Computational notebook: a three-helix minibinder against UPF0125 protein H0V78_13370

The target is UPF0125 protein H0V78_13370 from Burkholderiales bacterium, and the site poses a mixed chemical problem. Its strands offer nonpolar side chains such as Val14, Ala16 and Ile76, and aromatic rings stand nearby at Tyr15, Tyr77 and, in a loop, Phe58. Charged residues run through the same surface: Glu12 and Glu75 are acidic, while Arg60, Arg73 and Arg78 are basic. A binder has to cover the greasy parts without leaving the charged and polar groups badly matched. The structures and outcomes below are all computed, not measured; they are plausible, but no experiment has checked them.

Target sequence: MRRPNEALITVEIVYATVDAQTLIAMQVEARTTAAQAIAQCGILRQHPEIAKADIGIFGRPVRSDTVLRDHDRIEIYRPLINDPKHQRQSRARSSLKR

The starting binder has 84 residues. Helix 2 lies across the middle of the site, with helices 1 and 3 contributing from either side. Each round mutates the best design so far, called the parent.

Starting binder sequence: MSLEEKLEKVREILWEKLINSEGGRYYQAAVFIVDYFLRKVKNNEPITKKEIRRGIRELKRKEEYRDEAIEKAIKILEELLEEQ

Backbone model:
Amino acid sequence: MRRPNEALITVEIVYATVDAQTLIAMQVEARTTAAQAIAQCGILRQHPEIAKADIGIFGRPVRSDTVLRDHDRIEIYRPLINDPKHQRQSRARSSLKR
Amino acid sequence: MSLEEKLEKVREILWEKLINSEGGRYYQAAVFIVDYFLRKVKNNEPITKKEIRRGIRELKRKEEYRDEAIEKAIKILEELLEEQ
């Protein structure tokens, strides 16, 4: 414990892979940033690929230095391989060029 | 169908789009929003009108990505809002 009697807030961290969703609920000190909470929860050990992933809170993208509020739910966005527009165009121009 | 069943079904649809790399970040955000409400409905946890309106707003935020699955999620949250 870094300080006795510091206010604690409750936050959640979620991350989805192709196989499963990871949900971590935790208490952190007030003024904890999203990056600090992600580092404290250990999820980077299990999922090193998200070290530079974009994040959000309740659907809205946020910066990693965003100070958390009580009951914030940090969403870690999996890096994506394809843009939907790109994938649709690729399928339409499949094995044989017109 | 119950609201729980509707939320489960739309989450599965959004999840499938997410794992097939369609829709990008917006499907990831949509899955997380729907899952938030689904967990609370399943557990009979309280949900505020403010939370529901925020979810609807975030689902609507990128008009060009509002496909049938996102529209279904919006309508289900609108039903949930009326129940609160």
């Amino acid at each position: 414990m870094r300080r006795p009697n510091e206010a604690l807030i409750t936050v959640e961290i979620v991350y989805a892979t192709v196989d499963a969703q990871t949900l971590i609920a935790m208490q952190v000190e007030a003024r904890t940033t999203a990056a600090q909470a992600i580092a404290q929860c250990g999820i980077l050990r299990q999922h090193p690929e998200i070290a530079k992933a974009d994040i959000g809170i309740f659907g809205r993208p946020v910066r990693s230095d965003t100070v958390l509020r009580d009951h914030d739910r940090i969403e870690i966005y999996r890096p994506l391989i394809n843009d939907p527009k790109h994938q649709r165009q690729s399928r339409a121009r499949s094995s044989l060029k017109r | 169908m119950s609201l729980e069943e509707k939320l489960e079904k739309v989450r599965e649809i959004l999840w499938e789009k997410l794992i097939n790399s369609e829709g990008g970040r917006y499907y990831q955000a949509a899955v997380f929003i729907v899952d938030y409400f689904l967990r609370k409905v399943k557990n009979n946890e309280p949900i505020t009108k403010k939370e529901i309106r925020r979810g609807i707003r975030e689902l609507k935020r990128k008009e060009e990505y509002r496909d049938e699955a996102i529209e279904k999620a919006i309508k289900i949250l609108e039903e949930l809002l009326e129940e609160q």

Round 1. The mutation is alanine 29 to threonine, in helix 2 of the binder. It is a poorer predicted binder, so the parent stays. Ala29 rests against the target's Gly59 and Tyr77. With Thr29 the model gives no dependable placement, so the new contacts cannot be read. Threonine is larger and more polar, and a likely reason is that this close contact has little room for it.

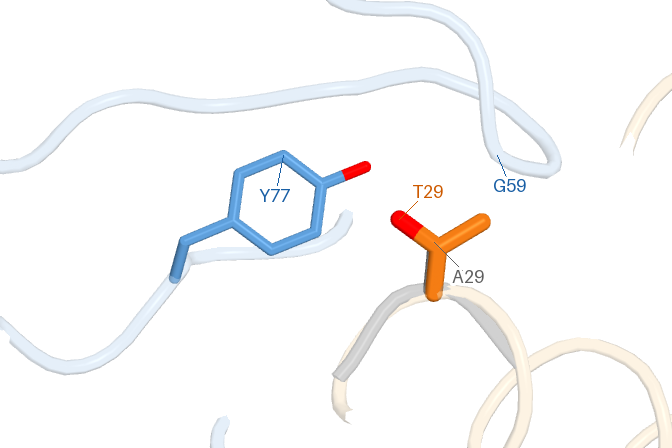
Close-up of binder alanine 29 to threonine near target Gly59 and Tyr77, with the old side chain gray, the new one orange and the target's residues blue. Each close-up shows one of several predicted models, with close polar atoms joined by dashes; the discussion ignores those that don't recur across predictions.

Round 2. Arginine 54 to alanine, in helix 3, ranks worse than the parent, which is kept. Arg54 lies along the ring of the target's Phe58. The model does not settle on a trustworthy pose for the alanine version. Alanine's short side chain probably cannot cover Phe58 as the long arginine does.

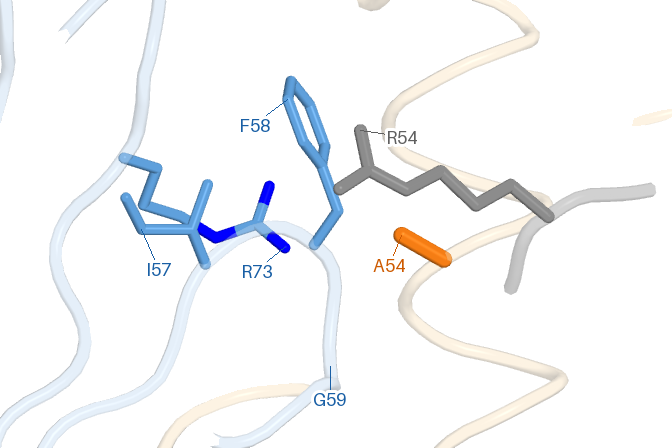
Close-up of binder arginine 54 to alanine, with target Ile57, Phe58, Gly59 and Arg73.

Round 3. Valine 31 to tyrosine, in helix 2, has a large positive predicted effect and becomes the new parent. Val31 only grazes the target's Gln21. Tyr31 both packs against Gln21 and hydrogen-bonds to it, while binder Arg11 gives up its own hydrogen bond to that residue. Tyrosine suits a polar neighbor, plausibly because it brings a broad ring and a hydroxyl together.

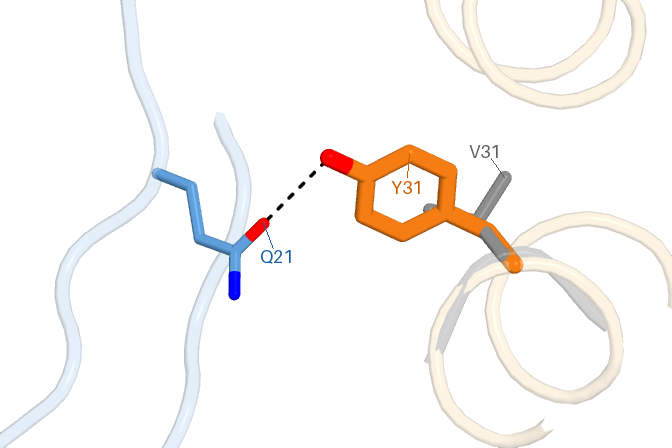
Close-up of binder valine 31 to tyrosine beside target Gln21.

Round 4. Tyrosine 36 to aspartate, in helix 2, is far inferior by the score, and the parent is unchanged. Tyr36 packs on the target's Phe58 and Arg73. Asp36 keeps Arg73 and adds a salt bridge to it, but it loses Phe58 and sits near the like-charged Glu12. Binder Ser21 also gains a hydrogen bond to Arg78. The new salt bridge apparently does not repay the lost aromatic contact and the nearby repulsion.

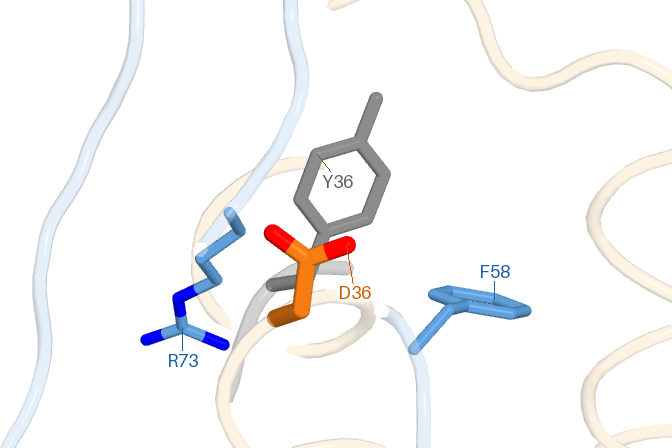
Close-up of binder tyrosine 36 to aspartate, with target Phe58 and Arg73.

Round 5. Phenylalanine 32 to arginine, in helix 2, is a much poorer predicted binder; the parent holds. Phe32 is the most heavily engaged side chain here, packing on the target's Val14, Tyr15, Ala16, Glu75 and Tyr77, while its backbone hydrogen-bonds to Arg73. No reliable pose emerges for Arg32. A charged side chain is probably a bad fit for a pocket that is largely nonpolar and aromatic.

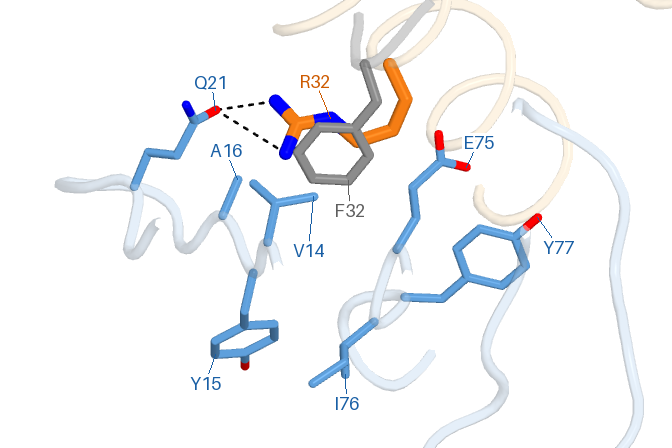
Close-up of binder phenylalanine 32 to arginine among target Val14, Tyr15, Ala16, Gln21, Glu75, Ile76 and Tyr77.

Round 6. Two helix 2 mutations come together: glutamine 28 to lysine and aspartate 35 to glutamate. The pair ranks far worse, and the parent stays. Gln28 packs on the target's Tyr77 and Arg78 and hydrogen-bonds to the backbone of Arg78; Asp35 forms a salt bridge with Arg73. Neither replacement can be placed with confidence. Lysine would bring positive charge towards Arg78, which may hurt, but the round cannot divide the blame.

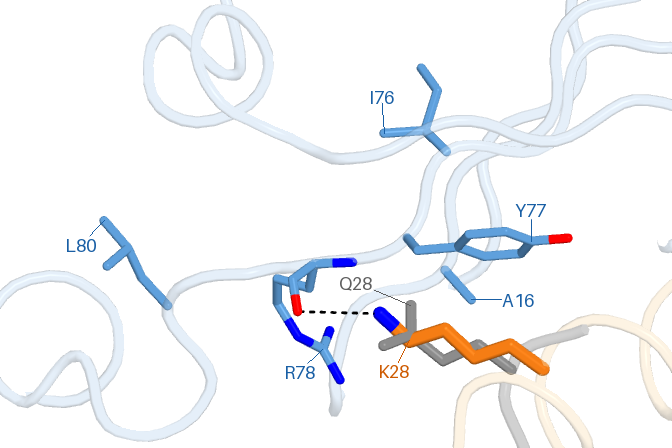
Close-up of binder glutamine 28 to lysine, with target Ala16, Ile76, Tyr77, Arg78 and Leu80.

Round 7. Serine 21 to proline, in the loop after helix 1, leaves the predicted ranking about level, so the parent is retained. Ser21 makes only slight contact with the target's Arg78, and Pro21 makes only slight contact with Leu80 and Ile81. Binder Trp15 picks up packing on Asp19. With so little contact before or after, a near-neutral result is unsurprising.

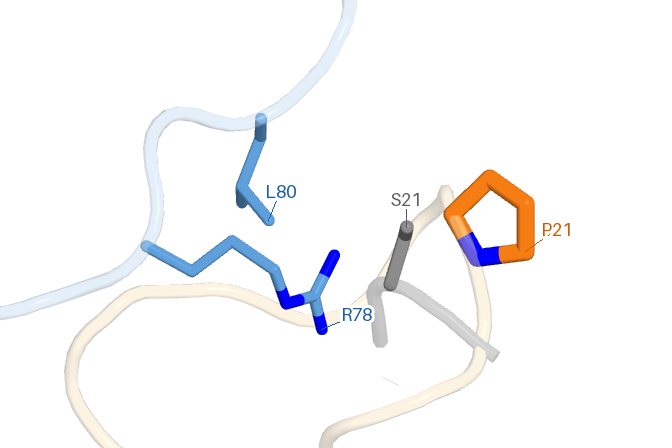
Close-up of binder serine 21 to proline near target Arg78 and Leu80.

Round 8. Phenylalanine 32 to leucine has a strongly negative predicted effect, and the parent is not replaced. Leu32 still packs on the target's Val14, Glu75 and Tyr77 and keeps the backbone hydrogen bond to Arg73, but it no longer reaches Tyr15 or Ala16. Elsewhere, Trp15 loses Ala16 and Glu58 loses a salt bridge with Arg60. Leucine is nonpolar too, so the smaller, non-aromatic shape is the likelier problem.

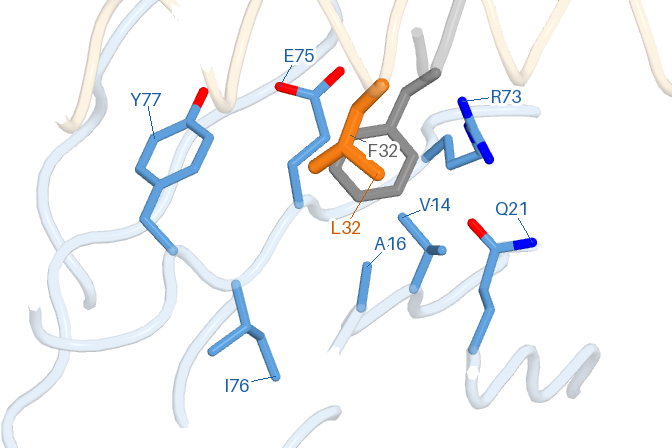
Close-up of binder phenylalanine 32 to leucine, with target Val14, Ala16, Gln21, Arg73, Glu75, Ile76 and Tyr77.

Round 9. Phenylalanine 32 to isoleucine also ranks far worse than the parent, which carries on. The same broad set of Phe32 contacts is at stake, and this time the model offers no pose firm enough to interpret. Isoleucine, like leucine, lacks the flat ring, which is the probable shortfall.

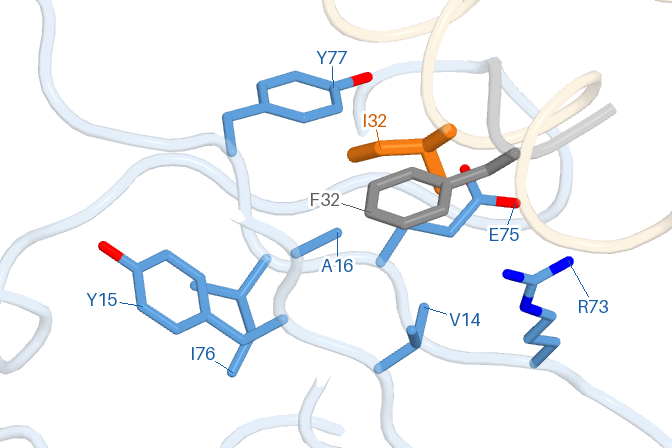
Close-up of binder phenylalanine 32 to isoleucine, with target Val14, Tyr15, Ala16, Arg73, Glu75, Ile76 and Tyr77.

Round 10. Phenylalanine 32 to methionine is again a far poorer predicted binder, and the parent remains. Met32 holds Val14, Glu75 and the backbone hydrogen bond to Arg73, but drops the target's Tyr15, Ala16 and Tyr77. In helix 1, Leu18 loses its backbone hydrogen bond to Arg78 and Ile19 its packing on Val18. A long, flexible side chain seems not to replace the ring.

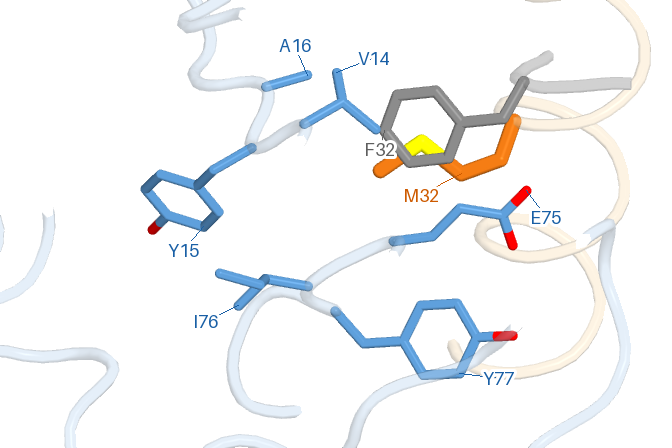
Close-up of binder phenylalanine 32 to methionine, with target Val14, Tyr15, Ala16, Glu75, Ile76 and Tyr77.

Round 11. Phenylalanine 32 to leucine returns, now with glutamate 58 to proline in helix 3. Together they are far inferior by the score, and the parent stands. Leu32 shows the same reduced contacts as in round 8. Glu58 packs on the target's Arg60 and forms a salt bridge with it; Pro58 touches Gly59 instead. Helix 1 loses contacts to Ala16, Val18 and Arg78. Leucine 32 alone already ranks far worse, so the proline's share is unclear.

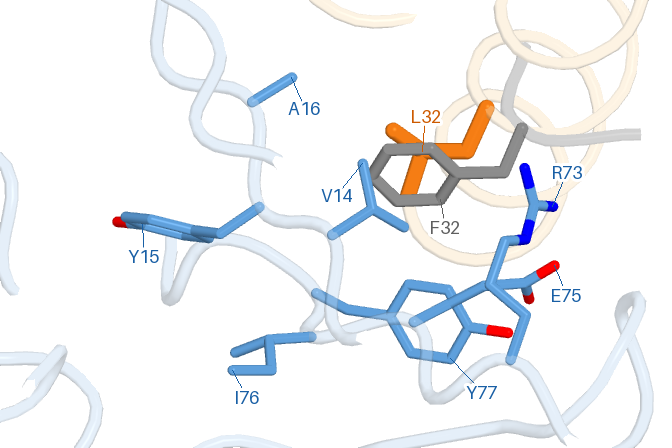
Close-up of binder phenylalanine 32 to leucine, from the pair with proline 58, near target Val14, Tyr15, Ala16, Arg73, Glu75, Ile76 and Tyr77.

Round 12. Tryptophan 15 to tyrosine, in helix 1, is a better predicted binder and becomes the parent. Trp15 packs on the target's Ala16, Thr17 and Val18. Tyr15 trades that packing for a side-chain hydrogen bond to the backbone of Thr17. Nearby, Leu18 now packs on Ala16, and Ile19, through its backbone, and Ser21 each hydrogen-bond to Arg78. A smaller ring with a hydroxyl may suit this exposed loop backbone better.

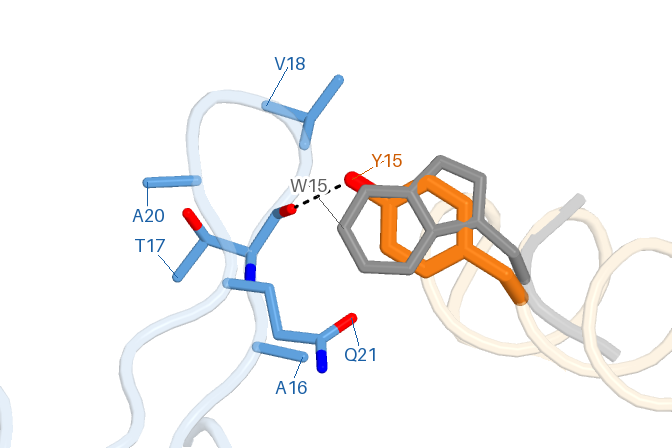
Close-up of binder tryptophan 15 to tyrosine, with target Ala16, Thr17, Val18, Ala20 and Gln21.

Round 13. Glycine 23 to alanine, in the loop, is paired with arginine 25 to asparagine, at helix 2. The predicted effect is heavily negative, and the parent is kept. Residue 23 has no steady target contact in either form. Arg25 has a salt bridge with the target's Asp54 and packs on Pro61 and Tyr77; Asn25 keeps Tyr77, loses Pro61 and makes only a hydrogen bond to Asp54. Losing charge and length plausibly contributes, but the two mutations are not separated.

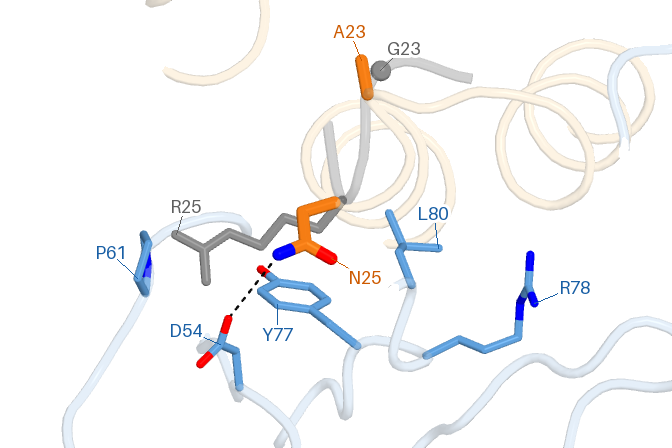
Close-up of binder arginine 25 to asparagine and glycine 23 to alanine, with target Asp54, Pro61, Tyr77, Arg78 and Leu80.

Round 14. Aspartate 35 to histidine, in helix 2, ranks worse, leaving the parent in place. Asp35 forms a salt bridge with the target's Arg73, whereas His35 makes a hydrogen bond to it. Binder Ser21 also loses its hydrogen bond to Arg78. The loss of a full negative charge opposite arginine is a reasonable explanation.

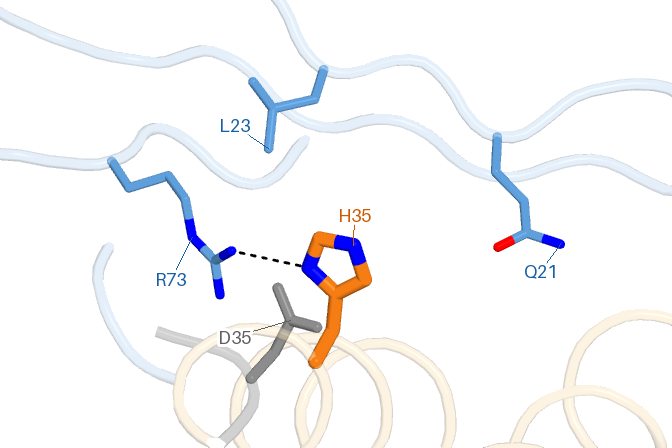
Close-up of binder aspartate 35 to histidine, with target Gln21, Leu23 and Arg73.

Round 15. Tyrosine 31 to tryptophan is a poorer predicted binder, and the parent continues. Tyr31 packs on the target's Ala16 and Gln21 and hydrogen-bonds to Gln21. Trp31 keeps both packing contacts and adds Val14, but the hydrogen bond goes. Around it, Phe32 loses Tyr15 and Ala16, and Arg25 loses Pro61. The bulkier ring probably costs more among its neighbors than it gains.

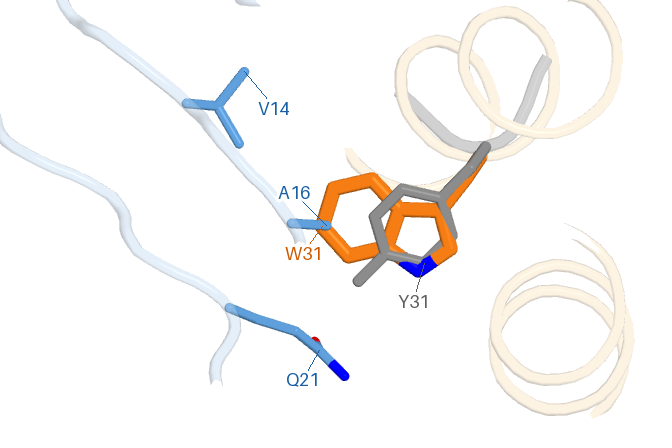
Close-up of binder tyrosine 31 to tryptophan, with target Val14, Ala16 and Gln21.

Round 16. Asparagine 20 to lysine, in helix 1, comes with glycine 55 to aspartate, in helix 3. The pair ranks better and becomes the new parent. Residue 20 has little target contact before and none steady after. Gly55 barely meets Phe58, while Asp55 forms a salt bridge with the target's Arg73. Arg39 gains one with Glu12, though Asp35 loses its own with Arg73. Opposite charges make Asp55 the more readable gain, but the contributions are not isolated.

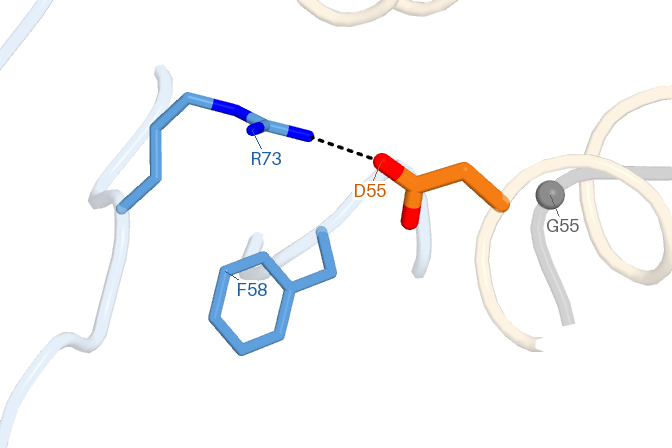
Close-up of binder glycine 55 to aspartate, with target Phe58 and Arg73.

Round 17. Arginine 25 to lysine and arginine 54 to glycine are made together. The result is a far poorer predicted binder, so the parent stays. Lys25 keeps Tyr77 and gains a salt bridge with the target's Asp54, but loses Pro61. Gly54 gives up Phe58, the whole pose shifts, and Asp55 loses its salt bridge with Arg73. Glycine has no side chain to cover Phe58, a likely part of the cost, though the pair leaves the shares unsettled.

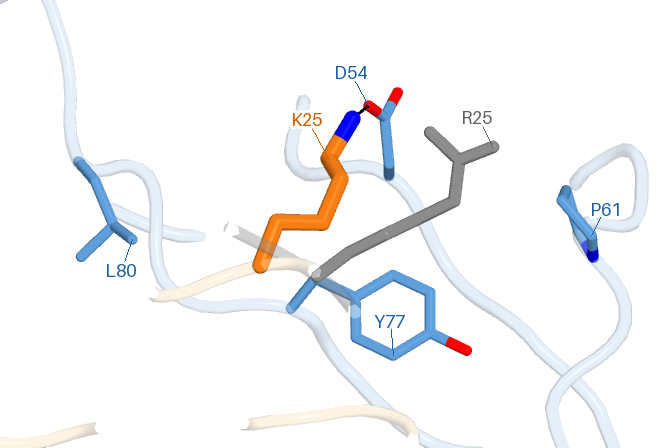
Close-up of binder arginine 25 to lysine, with target Asp54, Pro61, Tyr77 and Leu80.

Round 18. Arginine 54 to lysine, made alone, is far inferior by the score, and the parent is retained. Arg54 packs on Phe58 despite lying near the like-charged Arg73. Lys54 loses Phe58 and sits near another positive residue, Arg60. Asp55 again loses its salt bridge with Arg73, and Tyr31 loses Ala16, although Ile33 gains Phe58. Keeping the positive charge is evidently not enough; arginine's flatter end group may cover the ring better.

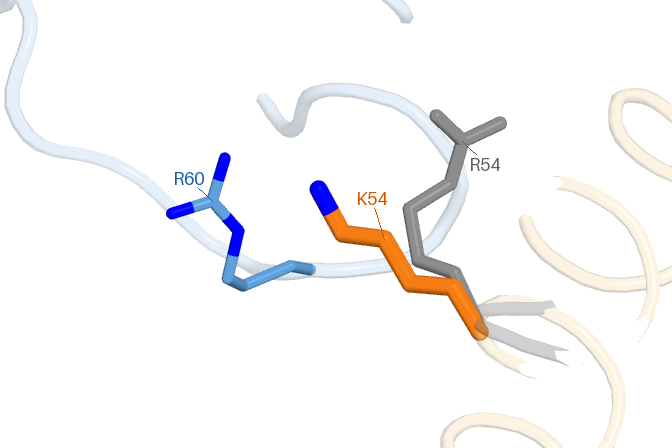
Close-up of binder arginine 54 to lysine near target Arg60, with the old binder laid onto the new pose.

The best design is therefore the parent set in round 16. It carries tyrosine 15, lysine 20, tyrosine 31 and aspartate 55, and ranks far better than the starting binder, with a confidently predicted interface.

Final binder sequence: MSLEEKLEKVREILYEKLIKSEGGRYYQAAYFIVDYFLRKVKNNEPITKKEIRRDIRELKRKEEYRDEAIEKAIKILEELLEEQ

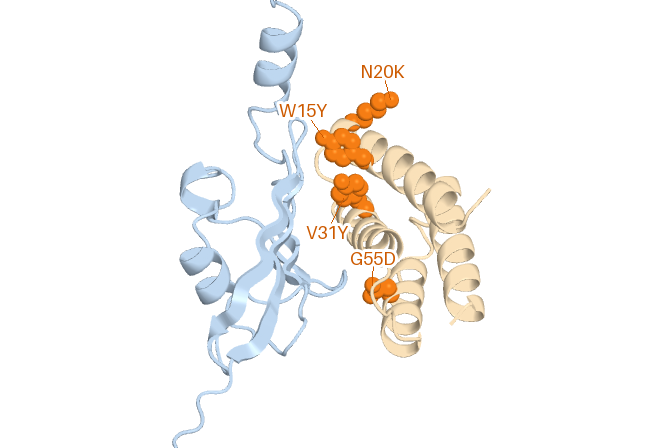
The whole final complex, with the target pale blue, the binder pale orange and the side chains that differ from the start shown as orange spheres.

What this target wants from a binder, as far as the predictions favor anything, is an aromatic center framed by well-placed polar and charged groups. Position 32 is the clearest case: phenylalanine fills the area around Val14, Tyr15, Ala16, Glu75 and Tyr77, and arginine, leucine, isoleucine and methionine all rank far worse. Position 31 favors tyrosine, which can pack on Gln21 and hydrogen-bond to it; valine does too little, and tryptophan loses the bond. Position 15 also favors tyrosine over tryptophan, facing the backbone of Thr17. Position 36 favors tyrosine over aspartate.

At the edges, arginine 54 is favored for covering Phe58, and neither alanine nor lysine replaces it. A negative charge facing Arg73 looks useful: aspartate 35 outranks histidine, and aspartate 55 arrives with an improvement it shares with lysine 20. Position 29 favors small alanine over threonine. Glutamine 28 and arginine 25 make sensible contacts with Tyr77 and its surroundings, but their replacements were tried only in pairs, so their importance is less certain. Position 21 seems tolerant.

The predictions advise against charge in the central pocket, against trading aromatic cover for a lone salt bridge, and against assuming that a larger ring or a matching charge is an equal substitute.